The target was a DUF4279 domain-containing protein from Burkholderiaceae.

Target sequence: MHPDSPAPSENILAYATFIISSEDVHPDTWTAFFGVFPSRTITRGKPYLLPSGRLGSRPGKLNLWALESKPAVHSDRLEPHLRYLIDRLSLPRDDLRERVERAGARMRFFCYWDNETGNRVPYVSEATRKLIESIGGVLEIDEYR

Starting minibinder: MTDEELDRRARRFARKPSHNPRDLDLSQYSLDELAEMAALLFARMDAAPDPEYVRMAADDFRDEAEARGGDRADVDFLQFQPKQ

Folding the sequences together gives this model.
Amino acid sequence: MHPDSPAPSENILAYATFIISSEDVHPDTWTAFFGVFPSRTITRGKPYLLPSGRLGSRPGKLNLWALESKPAVHSDRLEPHLRYLIDRLSLPRDDLRERVERAGARMRFFCYWDNETGNRVPYVSEATRKLIESIGGVLEIDEYR
Amino acid sequence: MTDEELDRRARRFARKPSHNPRDLDLSQYSLDELAEMAALLFARMDAAPDPEYVRMAADDFRDEAEARGGDRADVDFLQFQPKQ
Repeated sequence: MHPDSPAPSENILAYATFIISSEDVHPDTWTAFFGVFPSRTITRGKPYLLPSGRLGSRPGKLNLWALESKPAVHSDRLEPHLRYLIDRLSLPRDDLRERVERAGARMRFFCYWDNETGNRVPYVSEATRKLIESIGGVLEIDEYR
Repeated sequence: MTDEELDRRARRFARKPSHNPRDLDLSQYSLDELAEMAALLFARMDAAPDPEYVRMAADDFRDEAEARGGDRADVDFLQFQPKQ
């Protein structure tokens, strides 16, 4: 790769991020629960760095714990990205739904879906959808055209 | 602008009837505020009288943030922050 060239991450058509956010529960709680280091965290009321390295212009509004599939999964389909997150976090986990509800937290599987041509279908298997629902997660597909 | 003011604007916008003209002055928002407004509007879509109208406005805010040179990863990440 030429040193001045952009990283191979350009032209990425799909990826997913697992996110737990809350007003009152510090993100280290989820690190301890999952036994997995997150890709990014925000602590409410504290400064934070954006993915580019730029400082956010305001203190964190919510506590946030995020795990990104993008560095590990190279697929133009959503299912491999979601399966990676599910496997990495050992989902489903018996206590998770109750802990999220007790924390007043929101659990989201946020999917990026590039569909410039208009003919790509963001397929997610029924098994994956049911697993996400069973743990109280919300599957969100953000389509770009 | 404060978090409270952004939230007030998002609530007011989301309640507009679909037949009202959309009048967005995006120049008054910082890059981070544009991404945050998009998230606030997306969050209010389902309860809005015209969800598609609100979605289009949210897209306008997000597109402007990117047009000003906002890194896409930053814009996506900022969208996870606003309270809902």

All structures and binding effects described here were predicted by computation, and none was measured in an experiment.

Round 1 tried A35Q+Q79K, in the binder's second and fourth helices, where neither original residue had a steady partner. The prediction was that this may make the binder more potent than the starting design, and both mutations were kept. Q35 hydrogen-bonded to target R54, and K79 formed a salt bridge with target D142. Either new polar pairing could have supplied the gain.

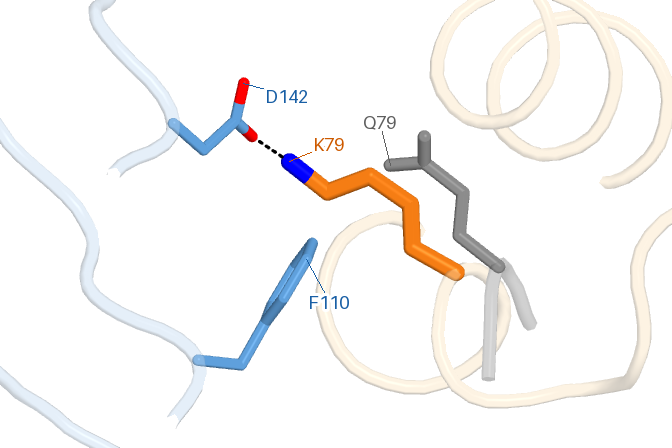
Q79K beside target F110 and D142, with the old side chain gray, the new one orange and target residues blue. In every panel, a dashed line is a polar contact in that particular model; the text follows the consensus of the predictions, so the two can differ.

Round 2 brought E36Y+L78F. In helix 2, E36 had a hydrogen bond to target S57 and a salt bridge to R58, while L78 in helix 4 lay against target L50. The pair was predicted to be unfavorable for binding and was dropped. Y36 rested on target R58 and hydrogen-bonded to K61, and F78 still met target L50. The lost charge pair was a plausible cost, though the bulkier ring at 78 may have contributed.

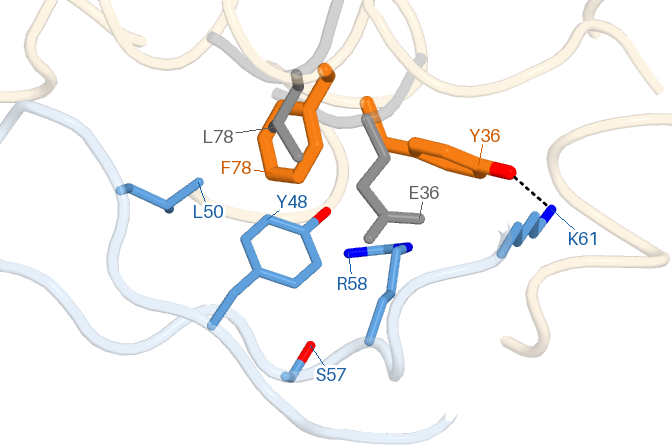
E36Y+L78F with target Y48, L50, S57, R58 and K61.

In round 3, Q35D+Q81V replaced the glutamine bonded to target R54 and a helix 4 glutamine that touched target I42 and bonded to the K61 backbone. This greatly weakened predicted binding. No reliable complex emerged, so the cause was uncertain, although valine cannot make glutamine's side-chain hydrogen bonds.

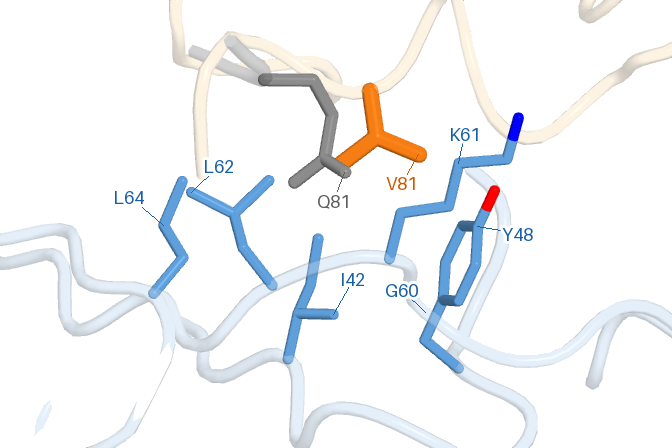
Q81V among target I42, Y48, K61 and L62.

Round 4 tested L31D+R72L. L31 in helix 2 leaned on target R54, and R72 in helix 4 grazed target Y144. Set against the best design so far, the variant's computed binding was far inferior. The binder could not be placed with confidence. Position 31 may need a nonpolar surface against the arginine's stem, but the two mutations could not be separated.

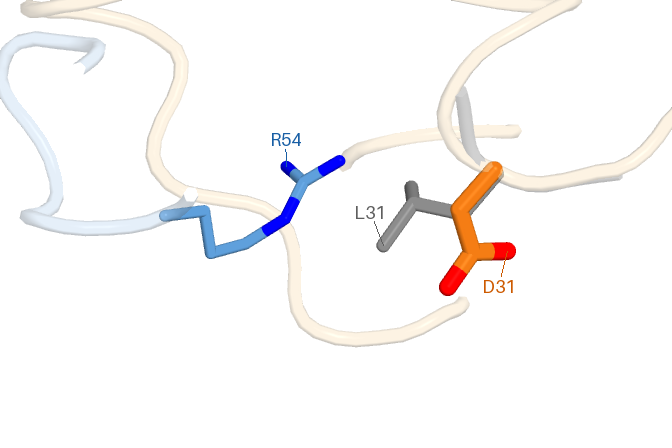
L31D near target R54, with the variant laid onto the earlier pose.

Round 5 changed neighbors in helix 4 with L78I+K79E, where the leucine touched target L50 and the lysine paired with target D142. Modelling suggested this may leave the binder far less potent, and it gave no trustworthy arrangement. Glutamate would probably repel target D142, and the beta-branched isoleucine might fit the helix less well.

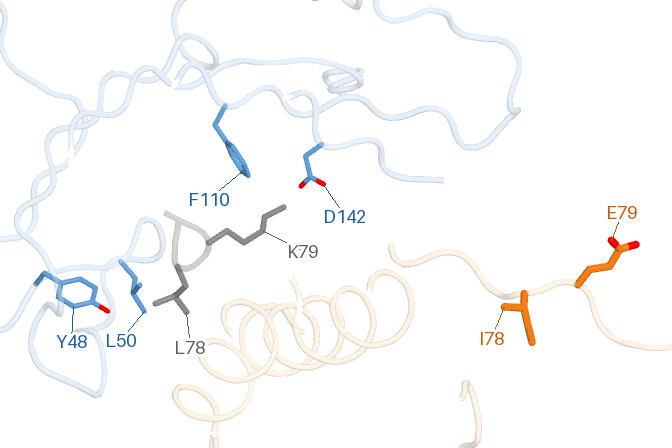
L78I+K79E laid onto the earlier pose, with target Y48, L50, F110 and D142.

Round 6 took T2S+P82Y to the binder's terminal loops. T2 brushed target R58, and P82 sat against target K61 and L62. The pair was predicted to be favorable for binding and was carried forward. S2 remained marginal, while Y82 both touched and hydrogen-bonded to target K61. Binder Q81 also gained a hydrogen bond to target Y48 and contact with K61. That made the tyrosine the likelier contributor, though it was not tested alone.

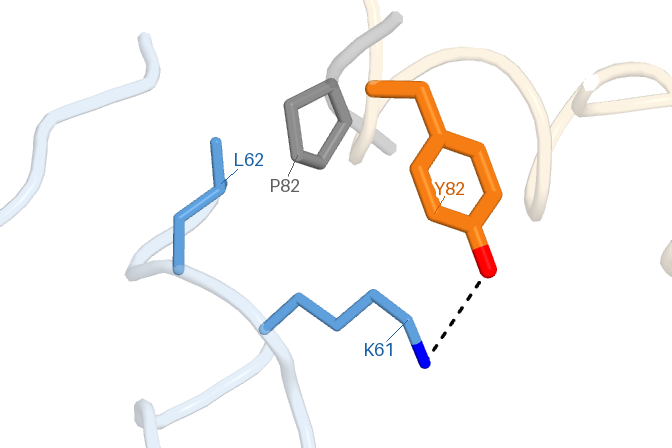
P82Y beside target K61 and L62.

In round 7, R62L+L78E altered a helix 3 arginine that skimmed target Y144 and the leucine now nestled against target Y48 and L50. The mutations sharply weakened modelled binding. There was no dependable structure to inspect, but putting a carboxylate against that hydrophobic patch would be expected to cost a good deal.

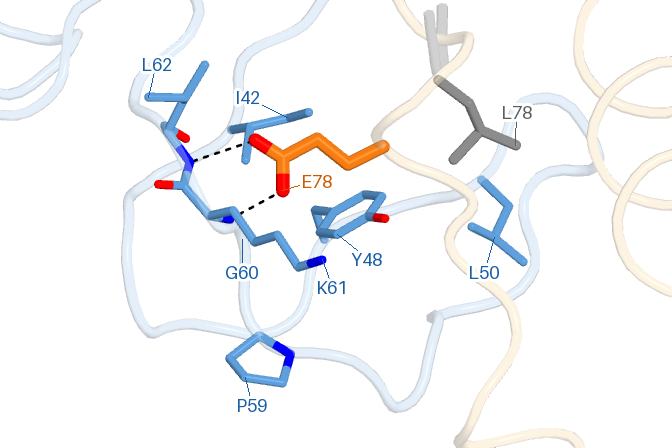
L78E with target Y48, L50 and nearby residues.

Round 8 tried F80I+Q81W. F80 in helix 4 covered target T17, I19, L64 and F110, with a backbone hydrogen bond to R108, and Q81 engaged target I42, Y48 and K61. Compared with the best design so far, predicted binding was inferior. I80 reached only target I19 and F110. W81 spread over target I42, G60, K61, L62 and L64, but without the glutamine's hydrogen bonds. Its broader surface apparently could not repay those bonds and the less well filled site at 80.

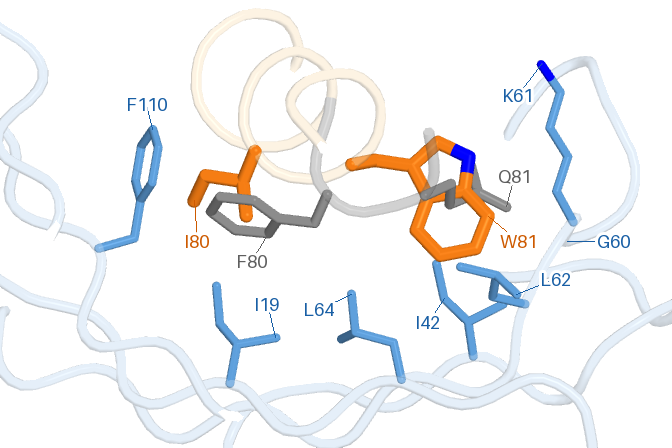
F80I+Q81W against target I19, I42, K61, L62, L64 and F110.

Round 9 introduced D71L+R72V at the entrance to helix 4, where D71 touched target S52 and R72 lightly met target Y144. By the prediction, this may render the binder much less potent. No convincing binding mode was found. Losing two polar residues might have disturbed the start of the helix, particularly as valine is a poor helix former.

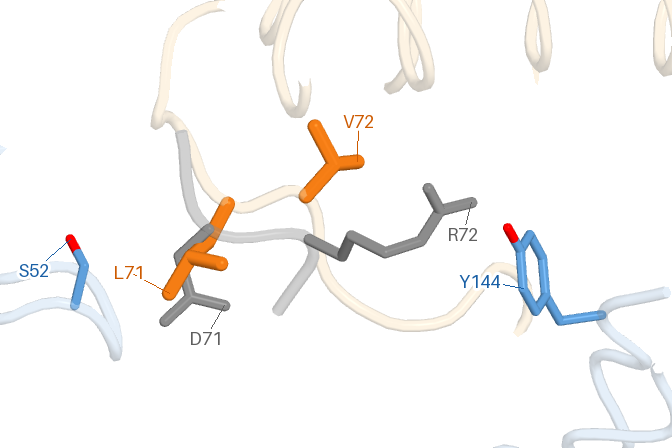
D71L+R72V laid onto the earlier pose, near target S52 and Y144.

Round 10 tested D74W+F80W. D74 in helix 4 touched target L50, hydrogen-bonded to S52 and formed a salt bridge with R54, while F80 occupied the hydrophobic face of the target's strands. The combination was computed to be unfavorable for binding. The binder shifted, with W74 against target R40, Y48, L50 and P51, and W80 against target I19, L64 and R108. The aspartate's polar network was gone, and the larger rings probably could not fit the earlier arrangement.

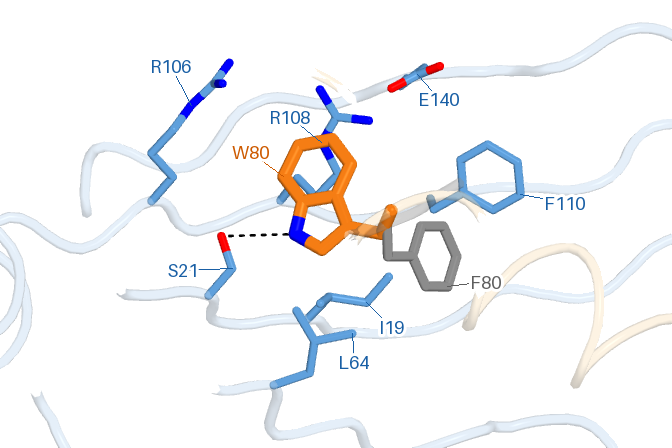
F80W among target I19, L64, R108 and F110.

In round 11, K16S+L40R changed a loop residue and a helix 2 residue, neither in steady contact with the target. The pair improved predicted binding and was kept. S16 still had no partner, and the binder's new R40 lay near target R58 and K61, which carry the same charge. The contacts did not explain this gain.

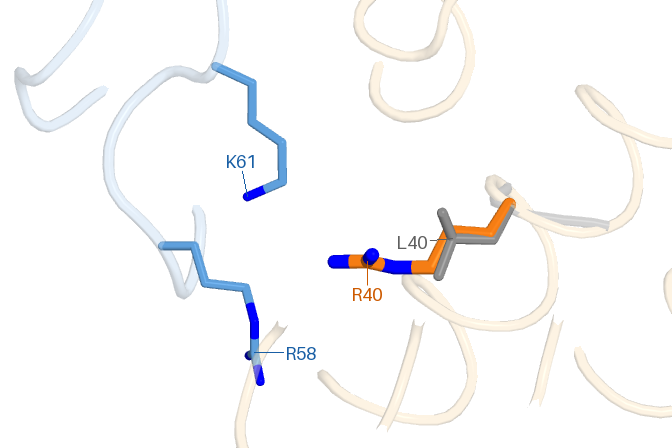
Binder L40R near target R58 and K61.

Round 12 brought D3M+D71Y. D3 in helix 1 formed salt bridges with target R58 and K61, and D71 rested on target S52. Against the best design so far, modelled binding was far inferior. The binder moved, M3 scarcely reached target R58, Y71 found no steady partner, and binder F77 lost target L50. Removing an acid from beside the target's basic loop was a likely part of the penalty.

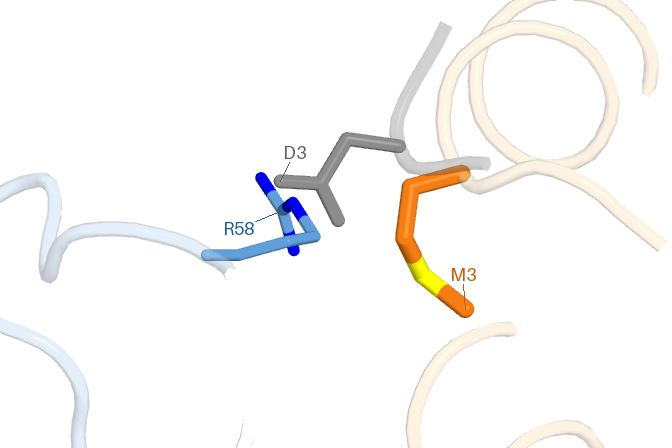
D3M near target R58, with the old binder laid onto the new pose.

Round 13 tried E66V+Q84L. E66 in helix 3 had no lasting contact, and the terminal Q84 just reached target R106. The variant was predicted to be about equally potent and was not adopted. L84 lay against target S21, S22, L62 and R106, with a backbone hydrogen bond to R108. However, binder F80 and Q81 lost their hydrogen bonds to target R108 and Y48, respectively, so gains and losses may have cancelled.

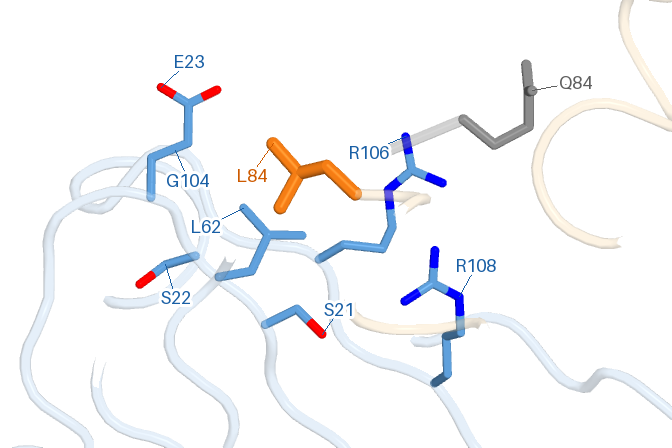
Q84L with target S21, S22, L62, R106 and R108, the old binder laid onto the new pose.

In round 14, R55Y+D71Q replaced a helix 3 arginine with no steady partner and the aspartate beside target S52. The pair was roughly neutral for predicted binding and was left behind. Y55 only grazed target Y144, and Q71 preserved the contact with target S52, suggesting that position 71 did not strictly need a charge.

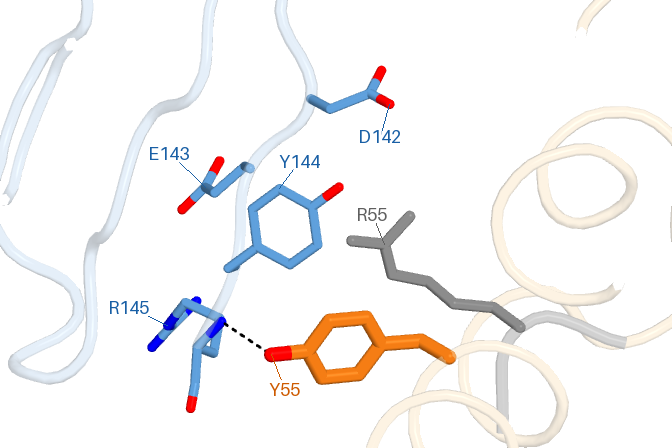
R55Y near target D142, E143, Y144 and R145.

Round 15 tested L31N+L78A, at the leucine lying on target R54 and the one against target Y48 and L50. This severely weakened computed binding. Neither replacement held a steady contact. Binder Q35 also lost its bond to target R54, and binder F77 its contact with target L50. The leucines probably helped seat their neighbors as well as supplying nonpolar surface themselves.

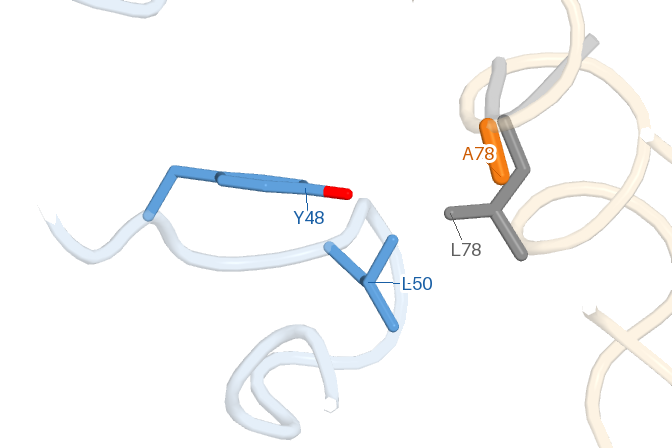
L78A beside target Y48 and L50.

Round 16 introduced E36N+D76F. E36 lay along target R58, while D76 in helix 4 hydrogen-bonded to target Y15, touched F110 and sat near the like-charged D142. Set beside the best design so far, the variant's predicted binding was inferior. N36 hardly met target R58, and F76 contacted target Y15, F110, Y112 and Y144 without the hydrogen bond. Binder D3 lost its salt bridge to target K61, and binder D32 switched from target R54 to R58. The added aromatic contact seemingly did not offset these polar changes.

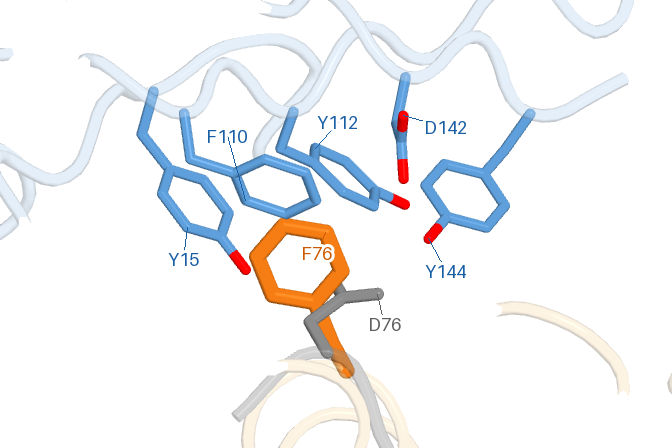
D76F among target Y15, F110, Y112, D142 and Y144.

The best design overall came from round 11 and carried T2S+K16S+A35Q+L40R+Q79K+P82Y. It had a confidently modelled interface and was predicted to bind far better than the start.

Final sequence: MSDEELDRRARRFARSPSHNPRDLDLSQYSLDELQEMAARLFARMDAAPDPEYVRMAADDFRDEAEARGGDRADVDFLKFQYKQ

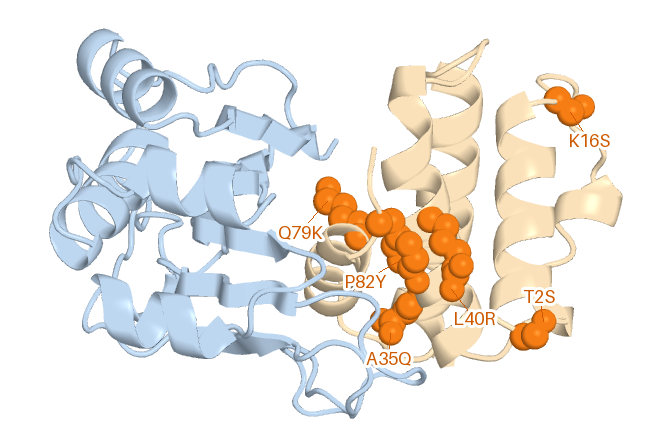
The whole final complex, with the target pale blue, the binder pale orange and side chains that differ from the start as orange spheres.

Taken together, the predictions favored a binder whose fourth helix carried a hydrophobic center. F77, never varied, lay across target I42, Y48, L50, P51 and L64. Leucine at 78 suited target Y48 and L50, and phenylalanine at 80 suited target I19, L64 and F110. Around them, the favored side chains made specific polar pairings: D74 with target S52 and R54, D76 with target Y15, K79 with target D142, and Q81 with target Y48 and the K61 backbone. Y82 added a ring against target K61. The target's basic loop, bearing R54, R58 and K61, was best met by binder acids at 3, 32 and 36, leucine at 31 and glutamine at 35.

The predictions disfavored variants with a small polar residue at 31, any tested replacement at 78 or 80, an acid at 35 or 79, or a nonpolar residue at 72. They also went against exchanging the hydrogen-bonding side chains at 74, 76 and 81 for large rings, even when those rings touched more of the target. Because the mutations always came in pairs, each single-position preference remained an inference.